# Fitting a nanobody to an MmcQ/YjbR family protein

How does a binder grip a surface made mostly of loops? Exposed backbone groups need hydrogen-bond partners to replace water, while the nonpolar side chains between them need a close fit. That was the problem posed by this site on an MmcQ/YjbR family DNA-binding protein from Bacteroidales.

The target sequence: MNIQEIQNYCQSLPNTEKAMPCGENLLVFHMEGNIYLYVWLKAPIPSISVKLLPERGKELRERYNAISPAYHICEKHWNDIFIEETFPNDMIEEWIKESYDLVKTELPDLAYSRI

The starting nanobody: EVQLVESGGGVVQPGGSLRLSCAASGFTFDRGTLYWYRQAAGIERELIASITPKDITVYVDSVKGRFTISRDNSENTMYLQMNSLRAEDTGLYYCALERLYDIFKGDYNEEDFLVWGQGTLVTVSS

This is the structural model for those sequences.
């Protein structure tokens, strides 16, 4: 799965915006400033970071050697995925969707955020 | 401060073997992806091998089957085993790793993307 395919998938998800907060080095996808996907553009091996519940992240890291705790993000929810050609696109899309859904549940309710 | 020190370079005949080492201080190898680059005279550095935190290895075609990247986390050392060496393998060999940024400060800067060692010279000549 390449960067254009990642962009196409994320742009199909509601309330998604993209940003490049570090020039041409890092691409992020977010909902109202809440990032659900990091794309590390300068890494020599293509990689992304996704947010997962800790038990889900542990399961995936045990199952796949291409999944490790996030290098740049020192939080238990974040995982690096080294994108190998052996991963089908729909598998990577599923993990992105899991991150998107988790971050979506963490968005402030409009009523709460105005208090 | 992270420091990387390569060793094991030298002069070898075509068809020979060398083992390069990269020792780290100020960083443990169990978290990051590690890289070997080489630079022939008059040419830009090229990535030749990489190893992920869980030992997924990637090689460029020109070294595949001849070179093997590995690491020993107990010794905090990465290796490059080079077999069947050719004259075109002559060059300065560098180990590297991705610099760890504090992304919560919004600073992921291209200028110093990799931390580099000083290089070790490999000469393949008859």
């Amino acid at each position: 799965m390449n960067i254009q395919e990642i962009q196409n998938y994320c742009q199909s998800l509601p309330n998604t915006e993209k940003a490049m907060p570090c020039g041409e080095n890092l691409l992020v996808f977010h909902m109202e400033g809440n990032i659900y996907l990091y794309v590390w553009l300068k890494a020599p091996i293509p990689s992304i970071s996704v947010k997962l519940l800790p038990e889900r992240g542990k399961e995936l890291r045990e199952r796949y050697n291409a999944i490790s705790p996030a290098y740049h993000i020192c939080e238990k929810h974040w995982n690096d995925i080294f994108i190998e050609e052996t991963f089908p696109n729909d598998m990577i899309e599923e993990w992105i969707k899991e991150s998107y859904d988790l971050v979506k549940t963490e968005l402030p309710d409009l009523a709460y955020s105005r208090i | 401060e992270v420091q990387l020190v390569e060793s094991g370079g030298g002069v070898v005949q075509p068809g020979g073997s060398l083992r390069l080492s990269c020792a780290a201080s100020g960083f443990t190898f169990d978290r990051g992806t590690l890289y070997w680059y080489r630079q022939a005279a008059g040419i830009e550095r090229e990535l030749i091998a990489s190893i992920t935190p869980k030992d997924i290895t990637v090689y460029v075609d020109s070294v595949k089957g001849r070179f093997t990247i590995s690491r020993d986390n107990s010794e905090n050392t990465m290796y490059l085993q080079m077999n069947s060496l050719r004259a075109e393998d002559t060059g300065l060999y560098y180990c590297a790793l991705e610099r760890l940024y504090d992304i919560f400060k919004g600073d992921y800067n291209e200028e110093d993307f990799l931390v580099w060692g000083q290089g070790t010279l490999v000469t393949v000549s008859s």

All structures and binding outcomes here were computed, and none was checked by experiment. Residues are numbered sequentially along each chain, not by an antibody scheme. Every swap was made in the binder, on the best design so far, called the parent sequence.

## 1. T52->N and F104->H

Per the model, T52->N with F104->H probably lowered affinity. In the parent sequence, T52 in CDR2 rested against target F82, while F104 in CDR3 had no lasting partner. The variant could not be placed reliably and was dropped. Asparagine may have suited that aromatic neighbor less well, but neither swap was tested alone.

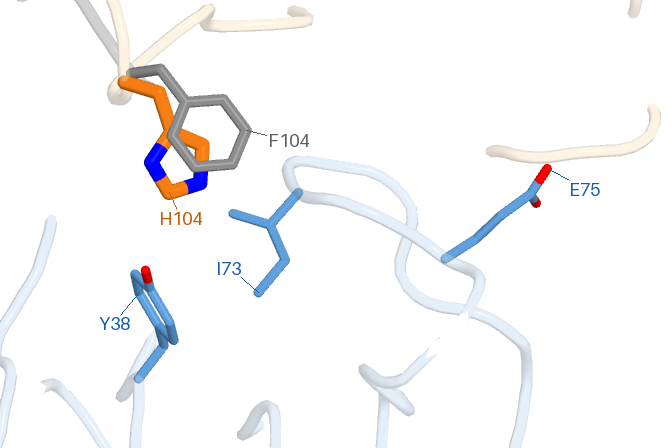
F104->H near target Y38, I73 and E75, with the old side chain gray, the new one orange and target residues blue. These views use one predicted model apiece and draw its polar contacts as dashes; only those that persist from model to model count as bonds in the text.

## 2. F27->Y and G106->I

With F27->Y and G106->I swapped in, the nanobody ended up a weaker predicted binder. F27 in CDR1 had leaned on target Y71, and G106 had grazed target C22. No dependable complex emerged, and the parent sequence stayed. Replacing glycine with a branched residue may have strained CDR3.

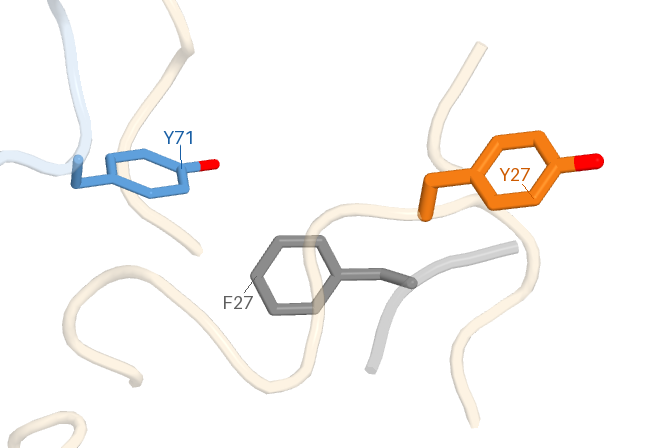
F27->Y beside target Y71.

## 3. K54->I and E98->N

For K54->I with E98->N, the computed verdict was strongly detrimental. K54 had hydrogen-bonded to the backbone of target R61 and I67, and E98 to target Y71 and H72. Isoleucine's side chain cannot hydrogen-bond, and asparagine is shorter than glutamate and uncharged. Either change could have mattered, but this discarded variant gave no trustworthy structure to inspect.

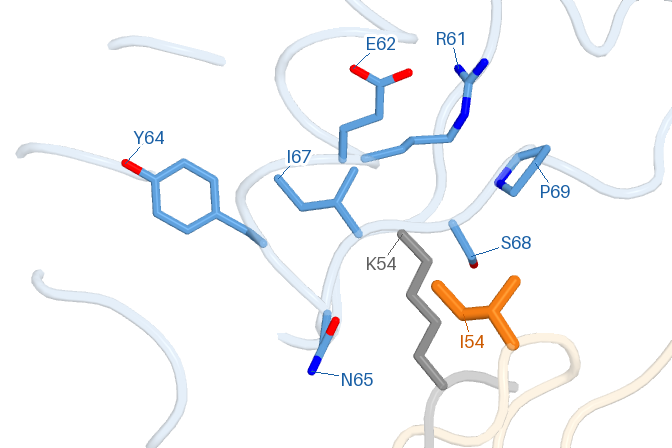
K54->I among target R61, N65, I67 and S68.

## 4. L100->P and Y101->F

In our calculations, L100->P with Y101->F was predicted to strengthen binding greatly. In CDR3, L100 had lain against target Y71 and H72, whereas proline only brushed Y71. F101 kept tyrosine's backbone hydrogen bond to target H72 and added packing there. Binder I103 gained a backbone-to-backbone bond with that histidine, though it left target W40.

Proline may have stiffened the loop in a useful shape, although the credit belonged to the pair. Both swaps were carried forward.

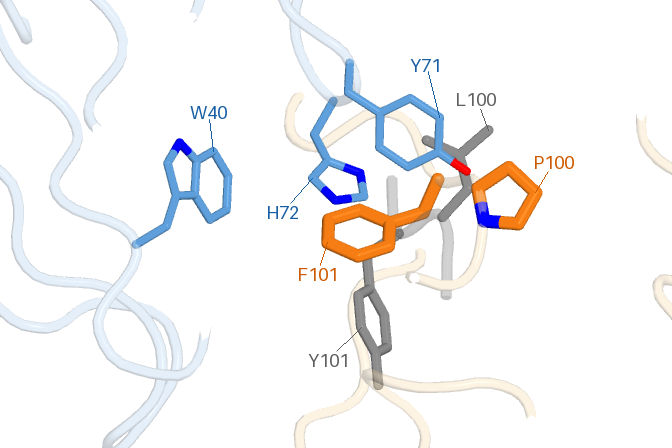
L100->P and Y101->F with target W40, Y71 and H72.

## 5. I56->F and E110->D

Our model suggested that I56->F with E110->D enhanced recognition of the target. In CDR2, F56 retained isoleucine's contacts with target N65 and A66 and also reached target F82 and T86. E110 had only skimmed the target loop from C22 to N25, and the shorter aspartate held nothing consistently. The larger ring thus seemed the likelier contributor. Both swaps entered the parent sequence.

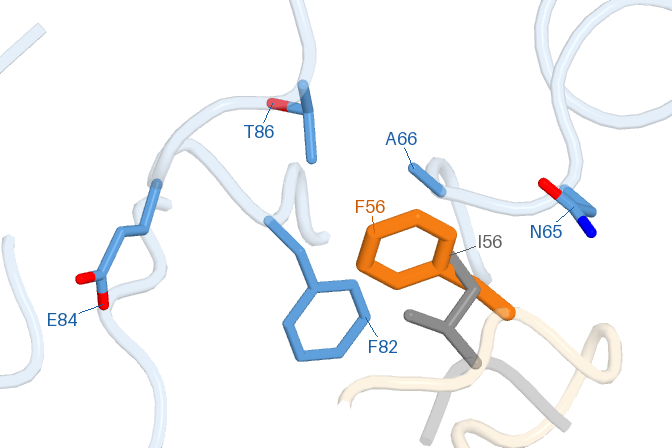
I56->F with target N65, A66, F82 and T86.

## 6. Y35->R and Y108->P

The model suggested that Y35->R with Y108->P left affinity far lower than before. Y35 in CDR1 had covered target P44, and Y108 in CDR3 had met target C22 and N25. No convincing binding arrangement was found, so neither swap was kept. A charge beside nonpolar target P44, or a proline constraining this part of CDR3, could have been responsible.

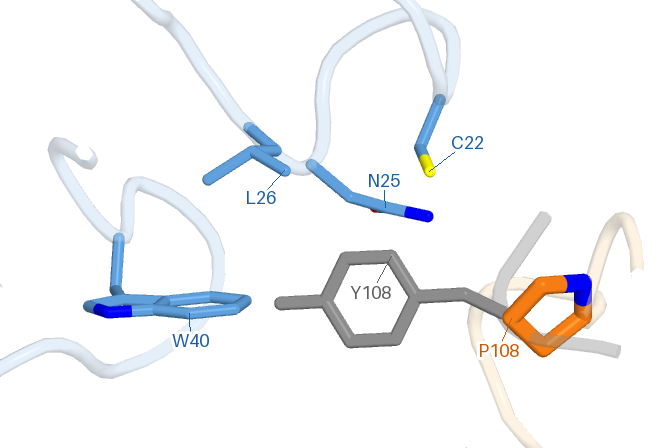
Y108->P near target C22, N25, L26 and W40.

## 7. R99->L and N109->S

Per the model, R99->L with N109->S probably did not alter affinity. Arginine and leucine alike made only glancing contact with target Y71 and H72. N109 had touched target C22, while serine just brushed target N25. These CDR3 side chains appeared to carry little of the interface, and the parent sequence was retained.

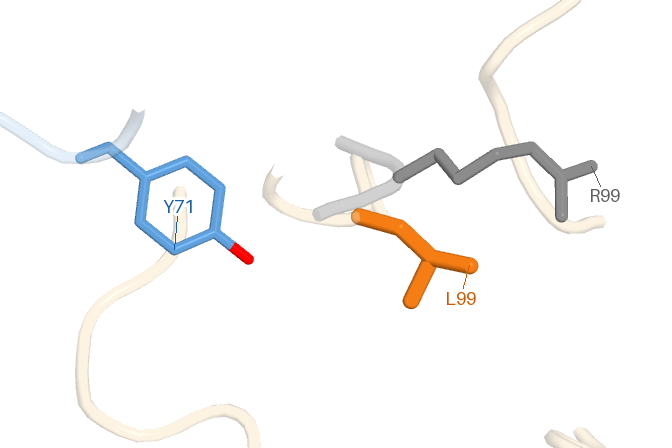
R99->L beside target Y71.

## 8. F104->L and D110->E

Swapping in F104->L and D110->E gave a stronger predicted binder. Neither old residue had a stable partner in the parent sequence. L104 now settled against target I73 and E75. The restored E110 met target C22 and hydrogen-bonded to the backbone of target G23 and, through its own backbone, to target N25.

Binder T52 and D102 also gained bonds to the backbone of target N65 and C74, respectively. Leucine's fit and glutamate's reach may both have helped, and both were carried forward.

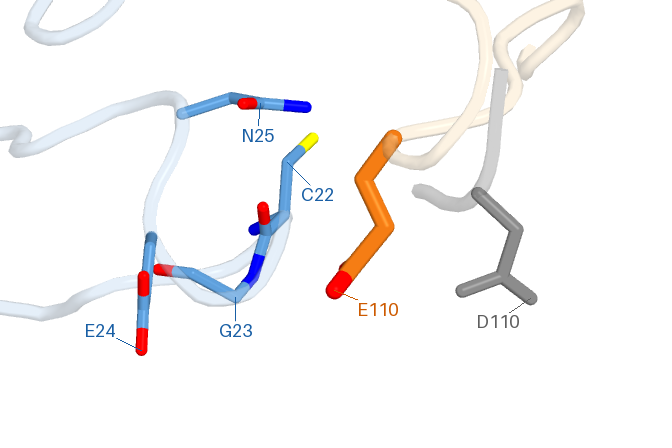
D110->E along target C22, G23, E24 and N25.

## 9. D102->E and Y108->Q

In our calculations, D102->E with Y108->Q was predicted to weaken binding. E102 still touched target C74 but lost aspartate's hydrogen bond to its backbone, perhaps because the extra carbon misplaced the group. Q108 gave up tyrosine's contact with target C22, and binder L104 came away from target I73 and E75. The parent sequence stood.

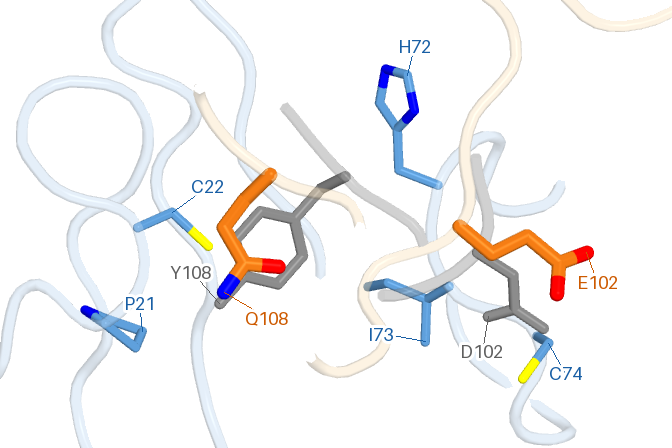
D102->E and Y108->Q with target C22, I73 and C74.

## 10. F27->Y and Y108->H

Our model suggested that F27->Y with Y108->H did not affect recognition. Y27 stayed against target Y71 and added a hydrogen bond to it, while H108 lost hold of target C22. The effects may have cancelled, or both may have been small. Neither swap was kept, but their tolerance cast more suspicion on G106->I in variant 2 and D102->E in variant 9.

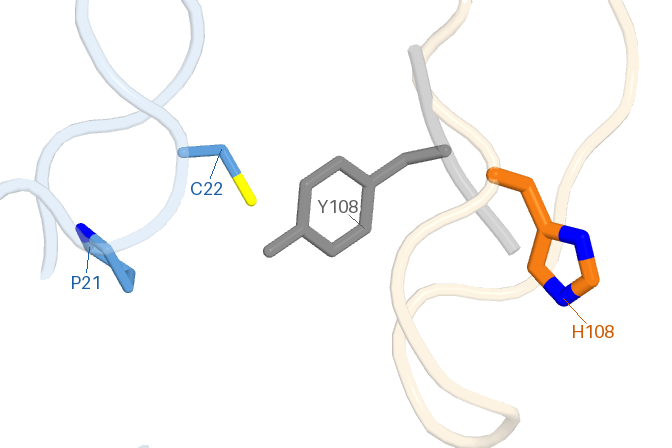
Y108->H near target P21 and C22.

## 11. T52->Y and D102->M

The model suggested that T52->Y with D102->M left affinity much lower. T52 and D102 had hydrogen-bonded to the backbone of target N65 and C74, respectively. Tyrosine may have been too bulky beside target F82, and methionine lacked aspartate's polar end. Without a reliable structure these remained inferences, and the variant was set aside.

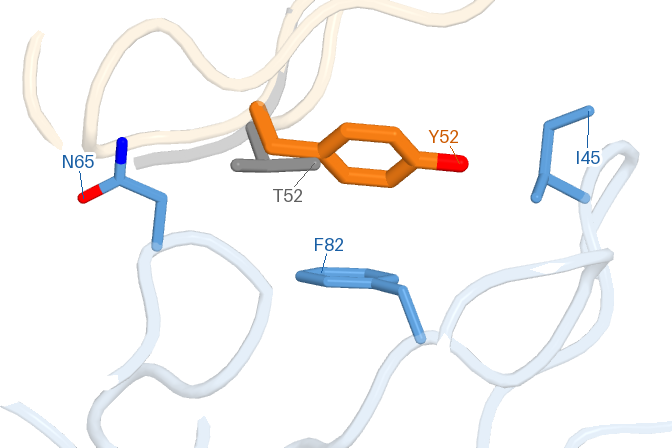
T52->Y among target I45, N65 and F82.

## 12. K54->H and I103->Y

Per the model, K54->H with I103->Y probably lowered affinity sharply. H54 kept lysine's contacts with target N65 and S68 and added target R61 and I67. Y103 stayed on target L26 and Y38 but traded target I73 for P21 and C22. Binder L104 also lost target I73, and binder E110 its bond to target G23. These mixed changes did not readily explain so large a drop. Neither swap was retained.

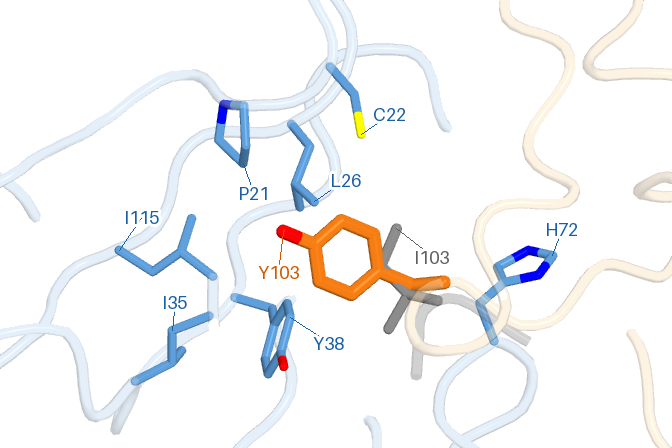
I103->Y with target P21, C22, L26, Y38 and H72.

## 13. F27->I and T52->I

With F27->I and T52->I swapped in, the nanobody was expected to bind more weakly. I27 scarcely reached target Y71, where phenylalanine had made ring-to-ring contact. I52 still met target F82 but, lacking a hydroxyl, lost the bond to the backbone of target N65. Either loss might have counted, and the parent sequence remained.

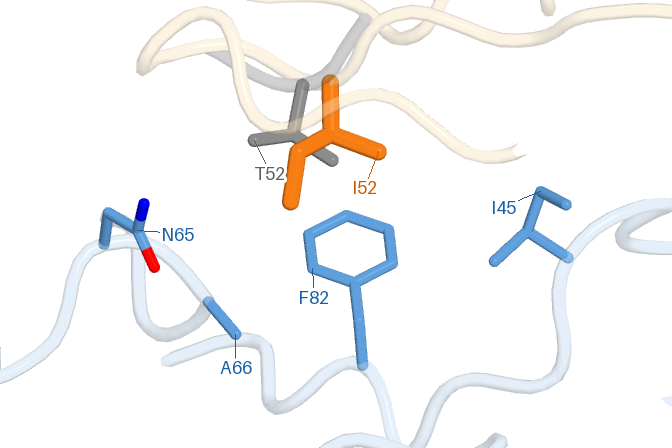
T52->I with target I45, N65, A66 and F82.

## 14. K54->V and I103->T

For K54->V with I103->T, the predicted effect was severely detrimental. K54 had lain along target N65 and S68, and I103 against the hydrophobic target residues L26, Y38 and I73. Valine may have been too short, or threonine too small and polar. The variant had no dependable placement and went no further.

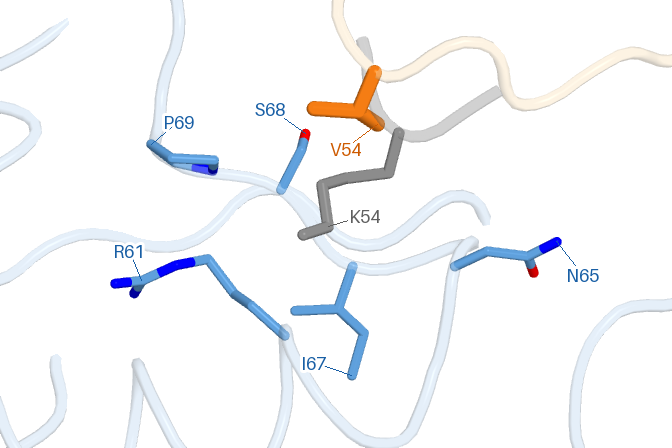
K54->V near target R61, N65, I67 and S68.

## 15. F101->L and D102->L

In our calculations, F101->L with D102->L was predicted to weaken binding greatly. L101 preserved phenylalanine's contacts with target W40 and H72. L102 touched target C74 without aspartate's hydrogen bond, and binder I103 lost both target Y38 and its backbone bond to target H72. The loss of aspartate may have unsettled this stretch of CDR3, though the missing ring could also have mattered. The pair was dropped.

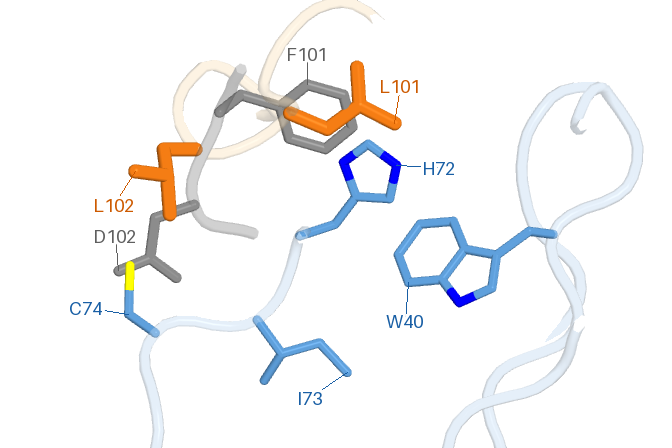
F101->L and D102->L with target W40, H72, I73 and C74.

## 16. V58->W and I103->P

Our model suggested that V58->W with I103->P badly hindered recognition. W58 met target I45, as valine had. P103 touched target Y38 and W40 but gave up target L26 and I73, along with the backbone bond to target H72. Proline has no amide hydrogen to donate, which made it the likelier cause. The parent sequence was unchanged.

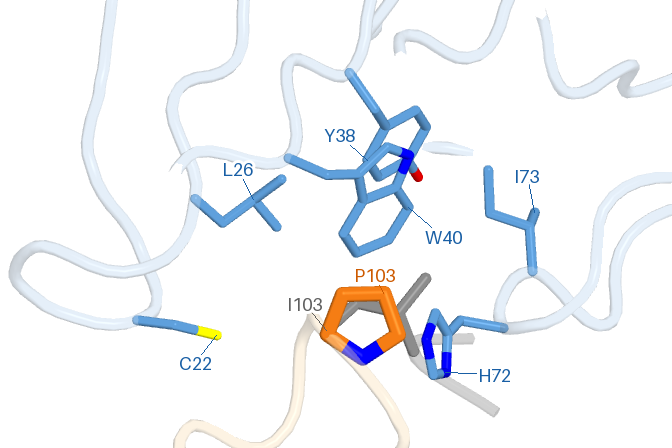
I103->P among target L26, Y38, W40, H72 and I73.

## 17. G32->T and V58->D

The model suggested that G32->T with V58->D left affinity far below that of the parent sequence. G32 in CDR1 had just grazed target Y71, and V58 in CDR2 had rested on target I45. Threonine may have crowded its loop, or aspartate may have put a charge against a greasy surface. No credible complex was obtained, and neither swap was kept.

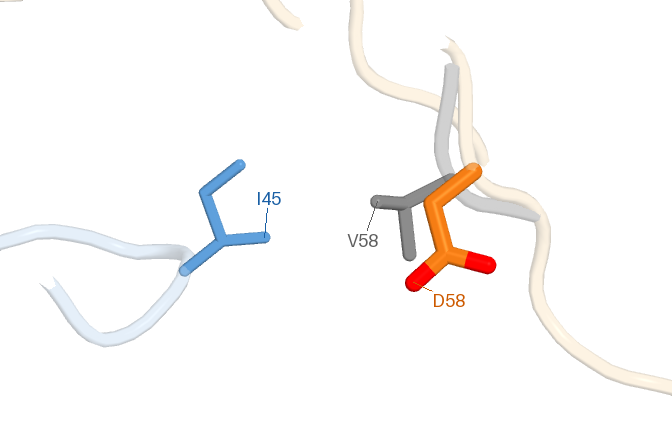
V58->D beside target I45, with the variant laid onto the pose of the parent sequence.

## The resulting design and what the target wanted

Variant 8 ranked best overall, with predicted binding far better than at the start. It carried I56->F, L100->P, Y101->F and F104->L, with position 110 back at glutamate.

Its sequence: EVQLVESGGGVVQPGGSLRLSCAASGFTFDRGTLYWYRQAAGIERELIASITPKDFTVYVDSVKGRFTISRDNSENTMYLQMNSLRAEDTGLYYCALERPFDILKGDYNEEDFLVWGQGTLVTVSS

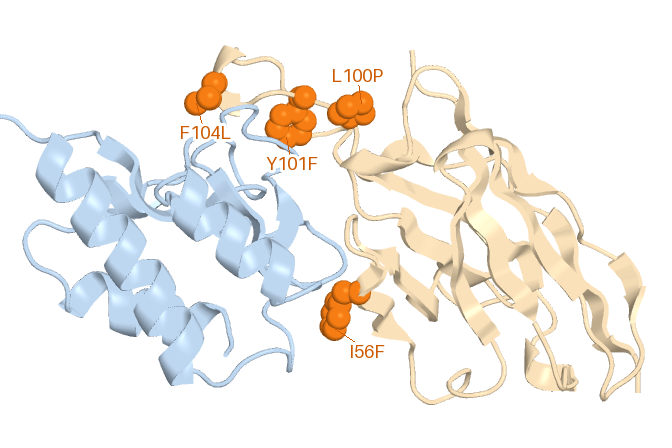
The final complex, with the target pale blue, the binder pale orange and side chains that differ from the start as orange spheres.

Because swaps came in pairs, preferences at single positions remained inferences. The predictions favored a CDR3 that combined backbone hydrogen bonds with nonpolar packing. Binder E98 and F101 engaged target H72, with proline between them at 100. A short, polar D102 met target C74, aliphatic I103 and L104 covered the patch around target I73, and the longer acid E110 reached target G23.

In CDR2, they favored a small hydroxyl residue at 52, lysine at 54, an aromatic ring at 56 and valine at 58 against target I45. In CDR1, they favored aromatic residues at 27 and 35, facing target Y71 and P44.

Binder positions 99 and 109 appeared tolerant. The changes to avoid, as far as the predictions showed, were replacing T52, K54, D102 or I103, adding charge at 35 or 58, enlarging the glycines at 32 or 106, and placing proline at 103 or 108.